# Fitting a helical minibinder to a mixed surface

A surface that mixes greasy and charged side chains asks a binder to cover the first without stranding the second away from water. Our target, a transporter associated domain-containing protein from Rhodobacterales, poses this problem across its strands and neighboring loops. All structures and outcomes here are computed predictions, plausible but untested by experiment.

Target sequence: MLVNFYTPREDDHELILATRLDILGALPRVGDEIHIDDFQGVVSVVRWRIKDEKRLVAVMVDERSLD

Starting 94-residue minibinder: SSAESARRRAQEYLNKLDIDEETIQEVVKKLAKVLGEDPDKVDESKTSKQYIEYYQKAYKKASPEKRKEMIEILKEAAEKGNVDAKRILEALLQ

Predicted structure:
Amino acid sequence: MLVNFYTPREDDHELILATRLDILGALPRVGDEIHIDDFQGVVSVVRWRIKDEKRLVAVMVDERSLD
Amino acid sequence: SSAESARRRAQEYLNKLDIDEETIQEVVKKLAKVLGEDPDKVDESKTSKQYIEYYQKAYKKASPEKRKEMIEILKEAAEKGNVDAKRILEALLQ
């Protein structure tokens, strides 16, 4: 099952990480802090998309400057 | 209110992803076929930077025919609204 992390940008979105659930271990929840390389933010939406052969979870993360 | 606004914007972008556009993983599988790579091995966990760096290196090593095929795949995906394919394409055309 695919899990993609995105962050909103002015006109579009940016892919932060494309991964799989078996690599990640668990799905994040709304309110969780996410740290991926230099990116830091808080999960705002977790959306499941189940379509034919595809199972994708899209995780939207609001970028935050976390000290 | 800023949390509500951010949630609304996120839902709007996620609704755009619900249109029949290719995911980055689907685009990458097409590129793997052009490069003679195993499509199942390109499902490794990658950041946007890692995808860009990988395909920049592969593009520089590729034959002119394969370079053309890579550009066509990325351009088609970008025209369908895949922002990640657009970013990779822009990086290759620098």
């Amino acid at each position: 099952m695919l899990v993609n992390f995105y962050t909103p940008r002015e006109d579009d979105h940016e892919l932060i990480l494309a991964t799989r659930l078996d690599i990640l271990g668990a799905l994040p929840r709304v309110g969780d802090e996410i740290h991926i390389d230099d990116f830091q933010g808080v999960v705002s939406v977790v959306r499941w998309r189940i379509k034919d052969e595809k199972r994708l979870v899209a995780v939207m993360v609001d970028e935050r400057s976390l000290d | 209110s800023s949390a509500e606004s951010a949630r609304r914007r996120a839902q709007e972008y996620l609704n755009k992803l619900d249109i029949d556009e290719e995911t980055i993983q689907e685009v990458v599988k097409k590129l793997a076929k052009v490069l003679g790579e195993d499509p199942d091995k390109v499902d490794e966990s990658k950041t946007s930077k890692q995808y860009i760096e990988y395909y920049q290196k592969a593009y520089k090593k590729a034959s002119p025919e394969k370079r053309k095929e890579m550009i066509e795949i990325l351009k088609e995906a970008a025209e369908k609204g895949n922002v990640d394919a657009k970013r990779i394409l822009e990086a290759l055309l620098q």

Each variant makes changes to the baseline, the best binder so far.

## Variant 1

Together, R9F, Q11F, D43E and R87P leave predicted binding about the same, so the baseline stays. Proline gives up the arginine's contacts, including a salt bridge to target D12, while the phenylalanines settle against target P8 and V45. New hydrogen bonds also appear elsewhere, so gains may offset losses.

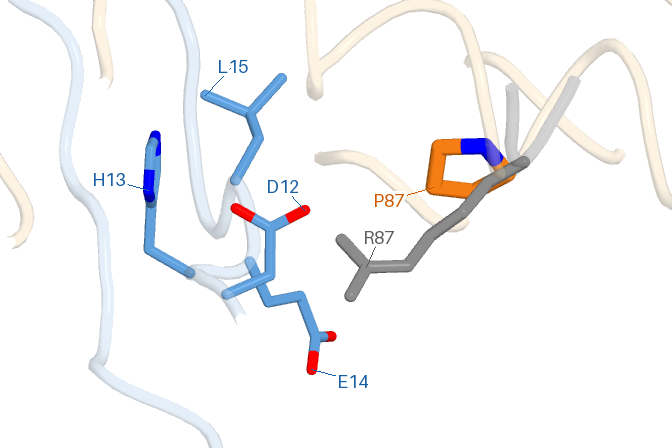
R87P near target D12, H13 and E14, with the old side chain gray, the new one orange and target residues blue. Each close-up shows one of several predicted models, with close polar atoms joined by dashes; some don't hold up in repeat predictions, and the text doesn't count them.

## Variant 2

D84S is predicted to strengthen binding and becomes the baseline. Serine rests against target L15, just as aspartate does, while binder Y13 and R87 lose some interactions. The contacts do not explain the gain.

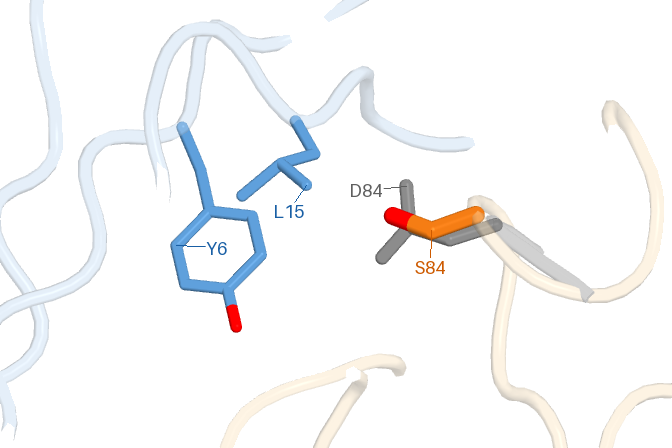
D84S beside target Y6 and L15.

## Variant 3

T23S underperforms in silico and is dropped. Either side chain only grazes the target around L56, and binder L17 gains contact with target M60. Why losing a methyl group from this loop hurts is unclear.

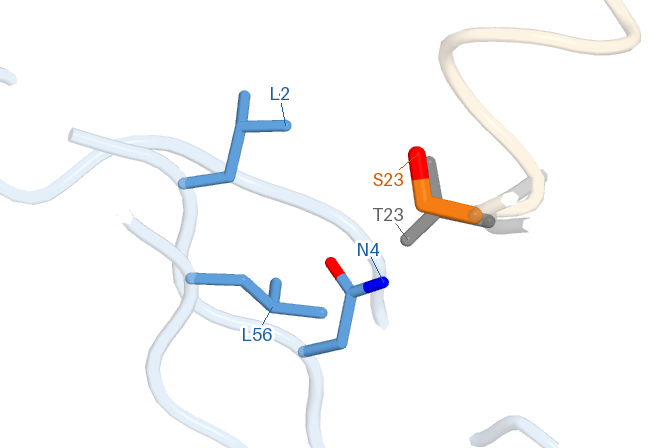
T23S near target L2, N4 and L56.

## Variant 4

With L17Y, D18K, Q25R and K46E, predicted binding is far weaker. In the baseline, binder Q25 touches target L2 and hydrogen-bonds to target N4, an arrangement that a longer, charged arginine might upset. No reliable bound structure emerges, however, and any of the changes could be responsible.

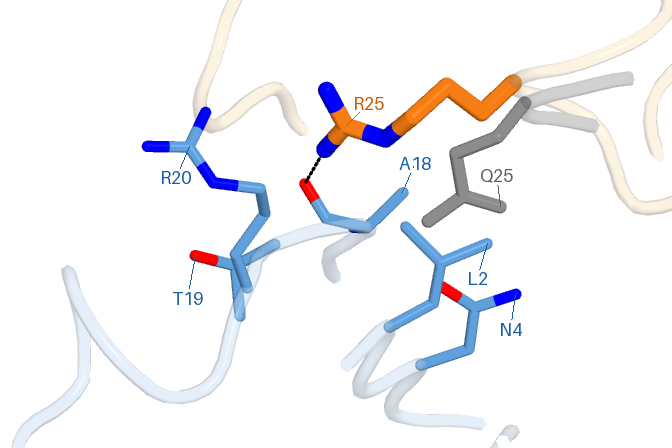
Q25R with target L2, N4 and R20.

## Variant 5

R7I, Y13Q, D20Q and K46M come out ahead in the prediction, and all are carried forward. Isoleucine adds a nonpolar contact with target V45. Binder Y13 has no stable partner in the outgoing baseline, whereas glutamine nestles among target P8, D12, H13 and M60, hydrogen-bonding to H13 and the backbone of D12.

Binder position 20 loses its salt bridge to target R49, and position 46 keeps its backbone hydrogen bond to target A18. The new contacts on the first helix plausibly outweigh the lost bridge, though no change is tested alone.

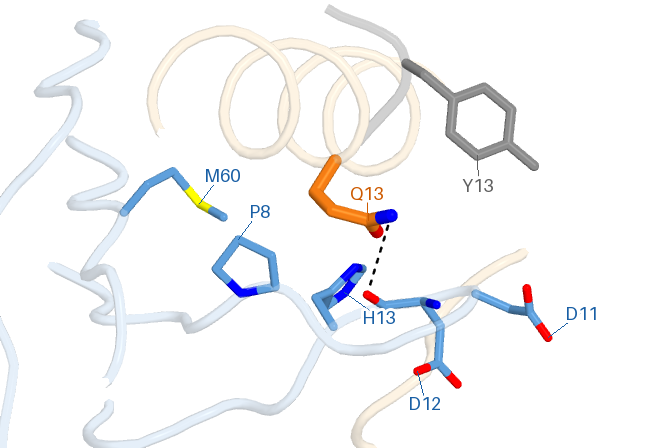
Y13Q among target P8, D12, H13 and M60, with the old binder laid onto the new pose.

## Variant 6

A10W is predicted to weaken binding. The binder's small alanine sits against target V45 and M60. Tryptophan instead reaches target P8 and D62, hydrogen-bonding to the latter, while binder A6, R9 and Q13 lose their packing on those residues. The ring seems too large for alanine's spot and displaces its neighbors.

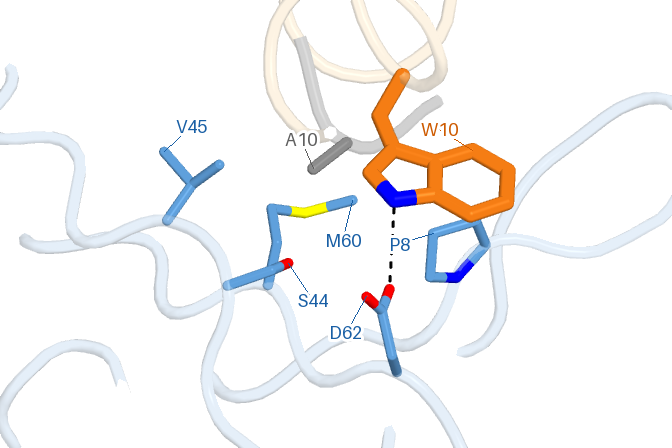
A10W with target P8, V45, M60 and D62.

## Variant 7

The combination of D18Q, E44L, M46A and N82Q comes out behind in the prediction. Binder D18's salt bridges to target R47 and R49 give way to a hydrogen bond with R47, and binder E44's bridge to target R20 disappears. Alanine preserves the backbone bond at position 46, and position 82 has no lasting contact, so the lost negative charges are the likeliest cause.

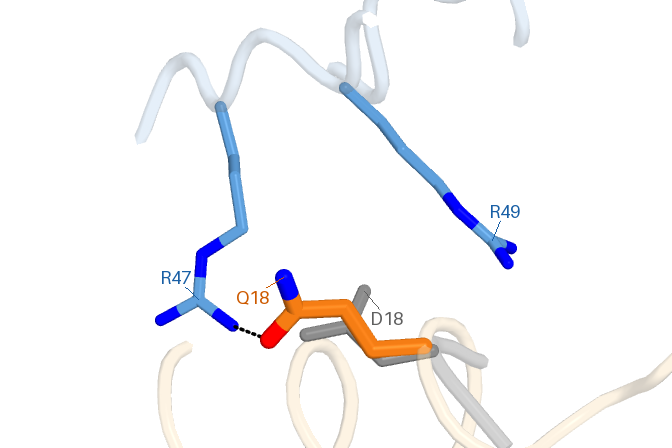
D18Q beside target R47 and R49.

## Variant 8

R9Y, L14F, D18I and I24M underperform badly in silico. No dependable complex is available to inspect. The original residues contact target P8, the V45/M60 patch, the R47/R49 pair and L15, respectively. Crowding and lost charge pairing could both contribute.

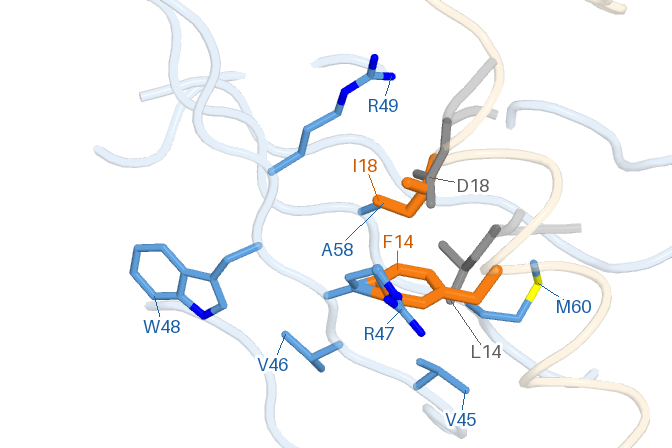
L14F and D18I near target V45, R47, R49 and M60.

## Variant 9

Predicted binding is weaker with L14M, E44K, S45Q and M46I. Methionine at position 14 extends to target A58 and V59, but binder A10 loses target V45. In the binder's loop, the salt bridge to target R20 and hydrogen bond to target T19 both vanish. Broader packing apparently cannot repay these losses.

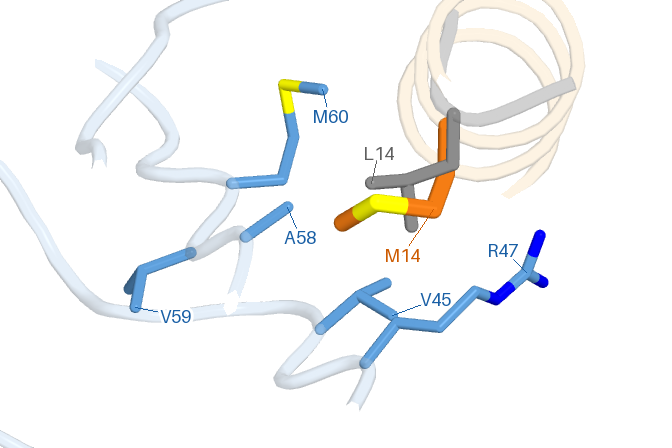
L14M among target V45, R47, A58, V59 and M60.

## Variant 10

L14I alone comes out behind in the prediction. Both isomers touch target V45, R47 and M60, yet binder A6, R9 and A10 all lose contacts. Isoleucine branches closer to the backbone, which may shift how the first helix lies on the target.

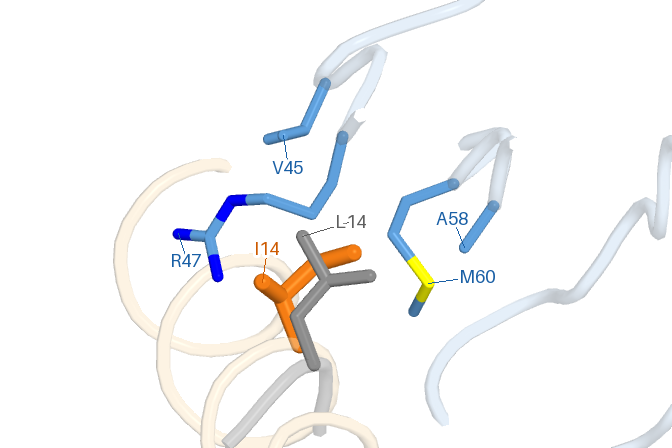
L14I against target V45, R47 and M60.

## Variant 11

L17F, E26N, E44L and S45P are predicted to weaken binding sharply. The binder cannot be placed with confidence, so any explanation is tentative. The changes enlarge a residue lying against target Y6 and H13, and remove the side chains that pair with target K54, R20 and T19.

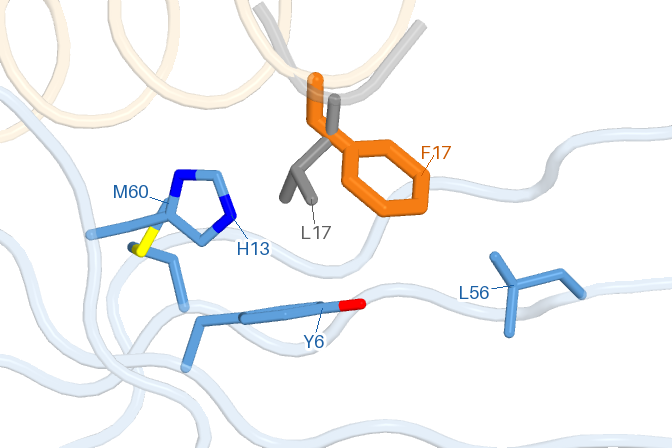
L17F near target Y6 and H13.

## Variant 12

The variant carrying A10S, E21G, E44Q and Y51H underperforms in silico. Serine trades nonpolar contact with target V45 and M60 for a hydrogen bond to target S44, and histidine only brushes target L15 and A18, which tyrosine covers. Glycine loses a backbone bond to target K54, and the salt bridge to target R20 becomes a hydrogen bond. The cost may be shared among them.

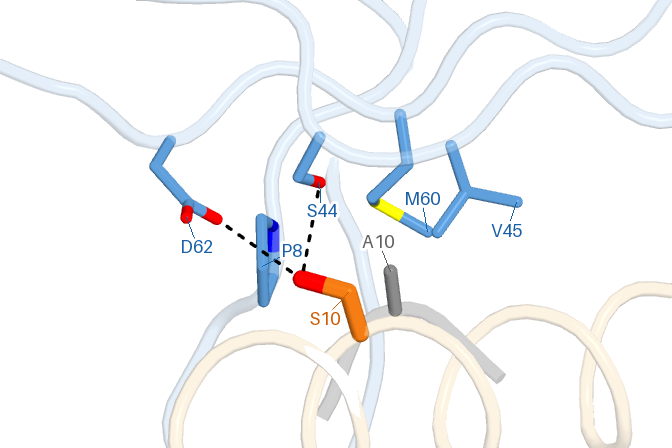
A10S beside target S44, V45 and M60.

## Variant 13

Q20H, E21R, I24P and R87N fall far behind in the prediction. Histidine gains contact with target R49, but binder positions 21 and 87 release target K54 and D12. Proline still touches target L15, though it may distort the second helix. Since variant 1 loses R87 at no net cost, that loss alone may not explain the drop.

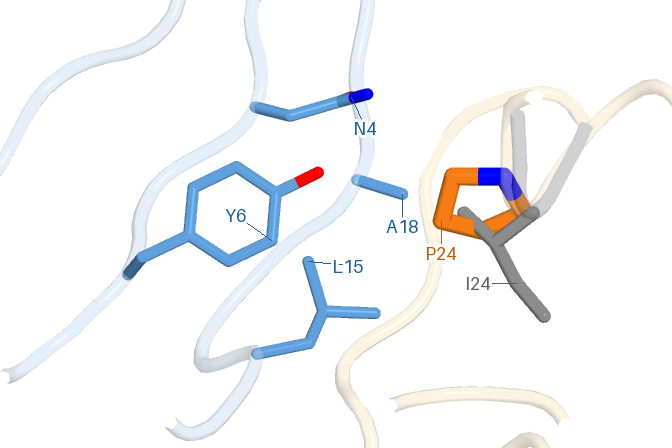
I24P with target Y6, L15 and A18.

## Variant 14

With A6S, T23L, E26P and T47S, predicted binding is much weaker. No trustworthy binding geometry results. E26P removes the acid that pairs with target K54 and puts proline in a helix, making it a reasonable but unproven suspect.

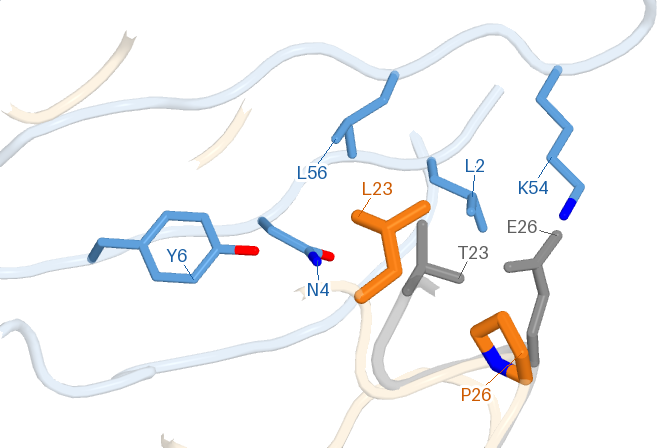
T23L and E26P near target L2, K54 and L56.

## Variant 15

Q11Y, N15Y, I19K and S84D outperform the baseline in silico and are all kept. Binder Y11 lies against target V45, and the restored D84 now hydrogen-bonds to the backbone of target L15. Binder Y15 gives up a hydrogen bond to target R47, while position 19 still has no regular partner.

The new contacts may account for the gain. However, serine is favored over aspartate in variant 2, so the reversal either depends on its surroundings or is carried by the other changes.

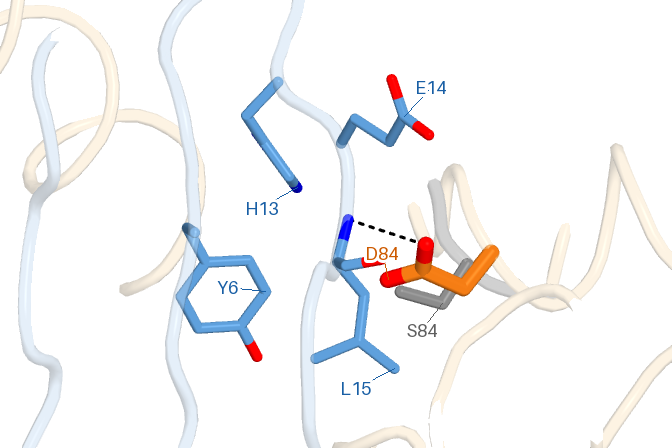
S84D beside target H13, E14 and L15.

## Variant 16

Q13L is predicted to weaken binding greatly. Leucine still fits against target P8, D12 and H13 and even adds M60, but it cannot make glutamine's hydrogen bonds to the target's H13 side chain and D12/H13 backbone. Binder A6 and D84 also lose interactions. New hydrogen bonds from binder R9 do not rescue the variant, suggesting that glutamine's amide helps anchor the interface.

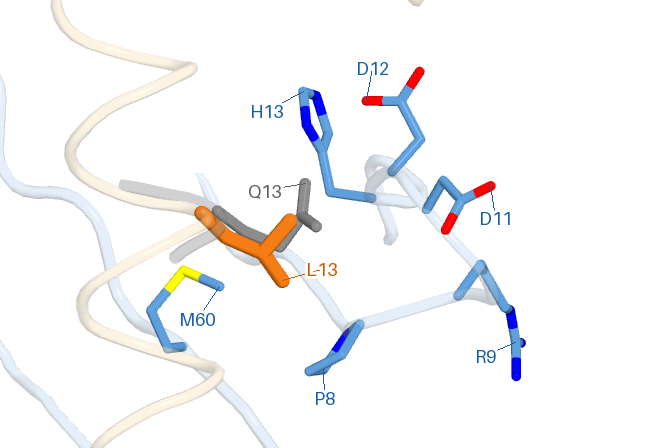
Q13L among target P8, D12, H13 and M60.

## What this target wants

The best design is variant 15, with far stronger predicted binding than the start. Its net changes are R7I, Q11Y, Y13Q, N15Y, I19K, D20Q and K46M.

Final sequence: SSAESAIRRAYEQLYKLDKQEETIQEVVKKLAKVLGEDPDKVDESMTSKQYIEYYQKAYKKASPEKRKEMIEILKEAAEKGNVDAKRILEALLQ

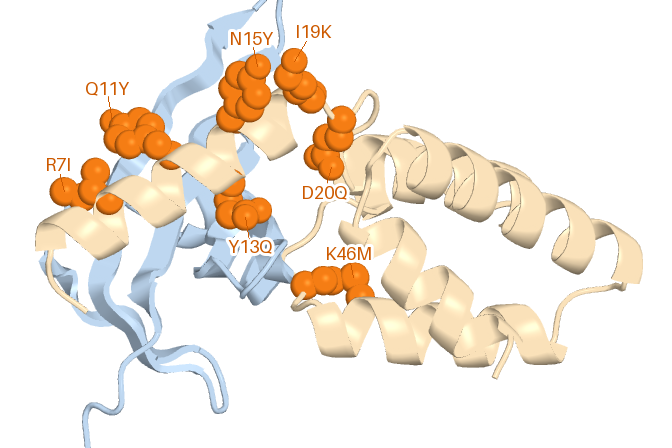
The final complex, with the target pale blue, the binder pale orange and side chains that differ from the start as orange spheres.

The predictions favor a first helix that covers target V45 and M60 with well-fitted nonpolar groups while offering hydrogen bonds to target D12 and H13. Single changes give the clearest support to the binder's small A10, polar Q13 and leucine at 14. Binder I7 and Y11 extend the coverage of target V45, though each arrives alongside other changes.

Around this center, the favored design sets acids opposite positive charges: binder D18 faces target R47 and R49, E26 faces target K54, and E44 faces target R20. Binder I24 and Y51 cover target L15, and binder S45 hydrogen-bonds to target T19. Support for these comes from grouped changes. Binder position 46 holds target A18 through its backbone, a bond that survives several different side chains.

The predictions argue against bulk at binder position 10, a purely greasy residue at 13 and branching near the backbone at 14. More tentatively, they discourage removing the paired acids or putting proline in the second helix.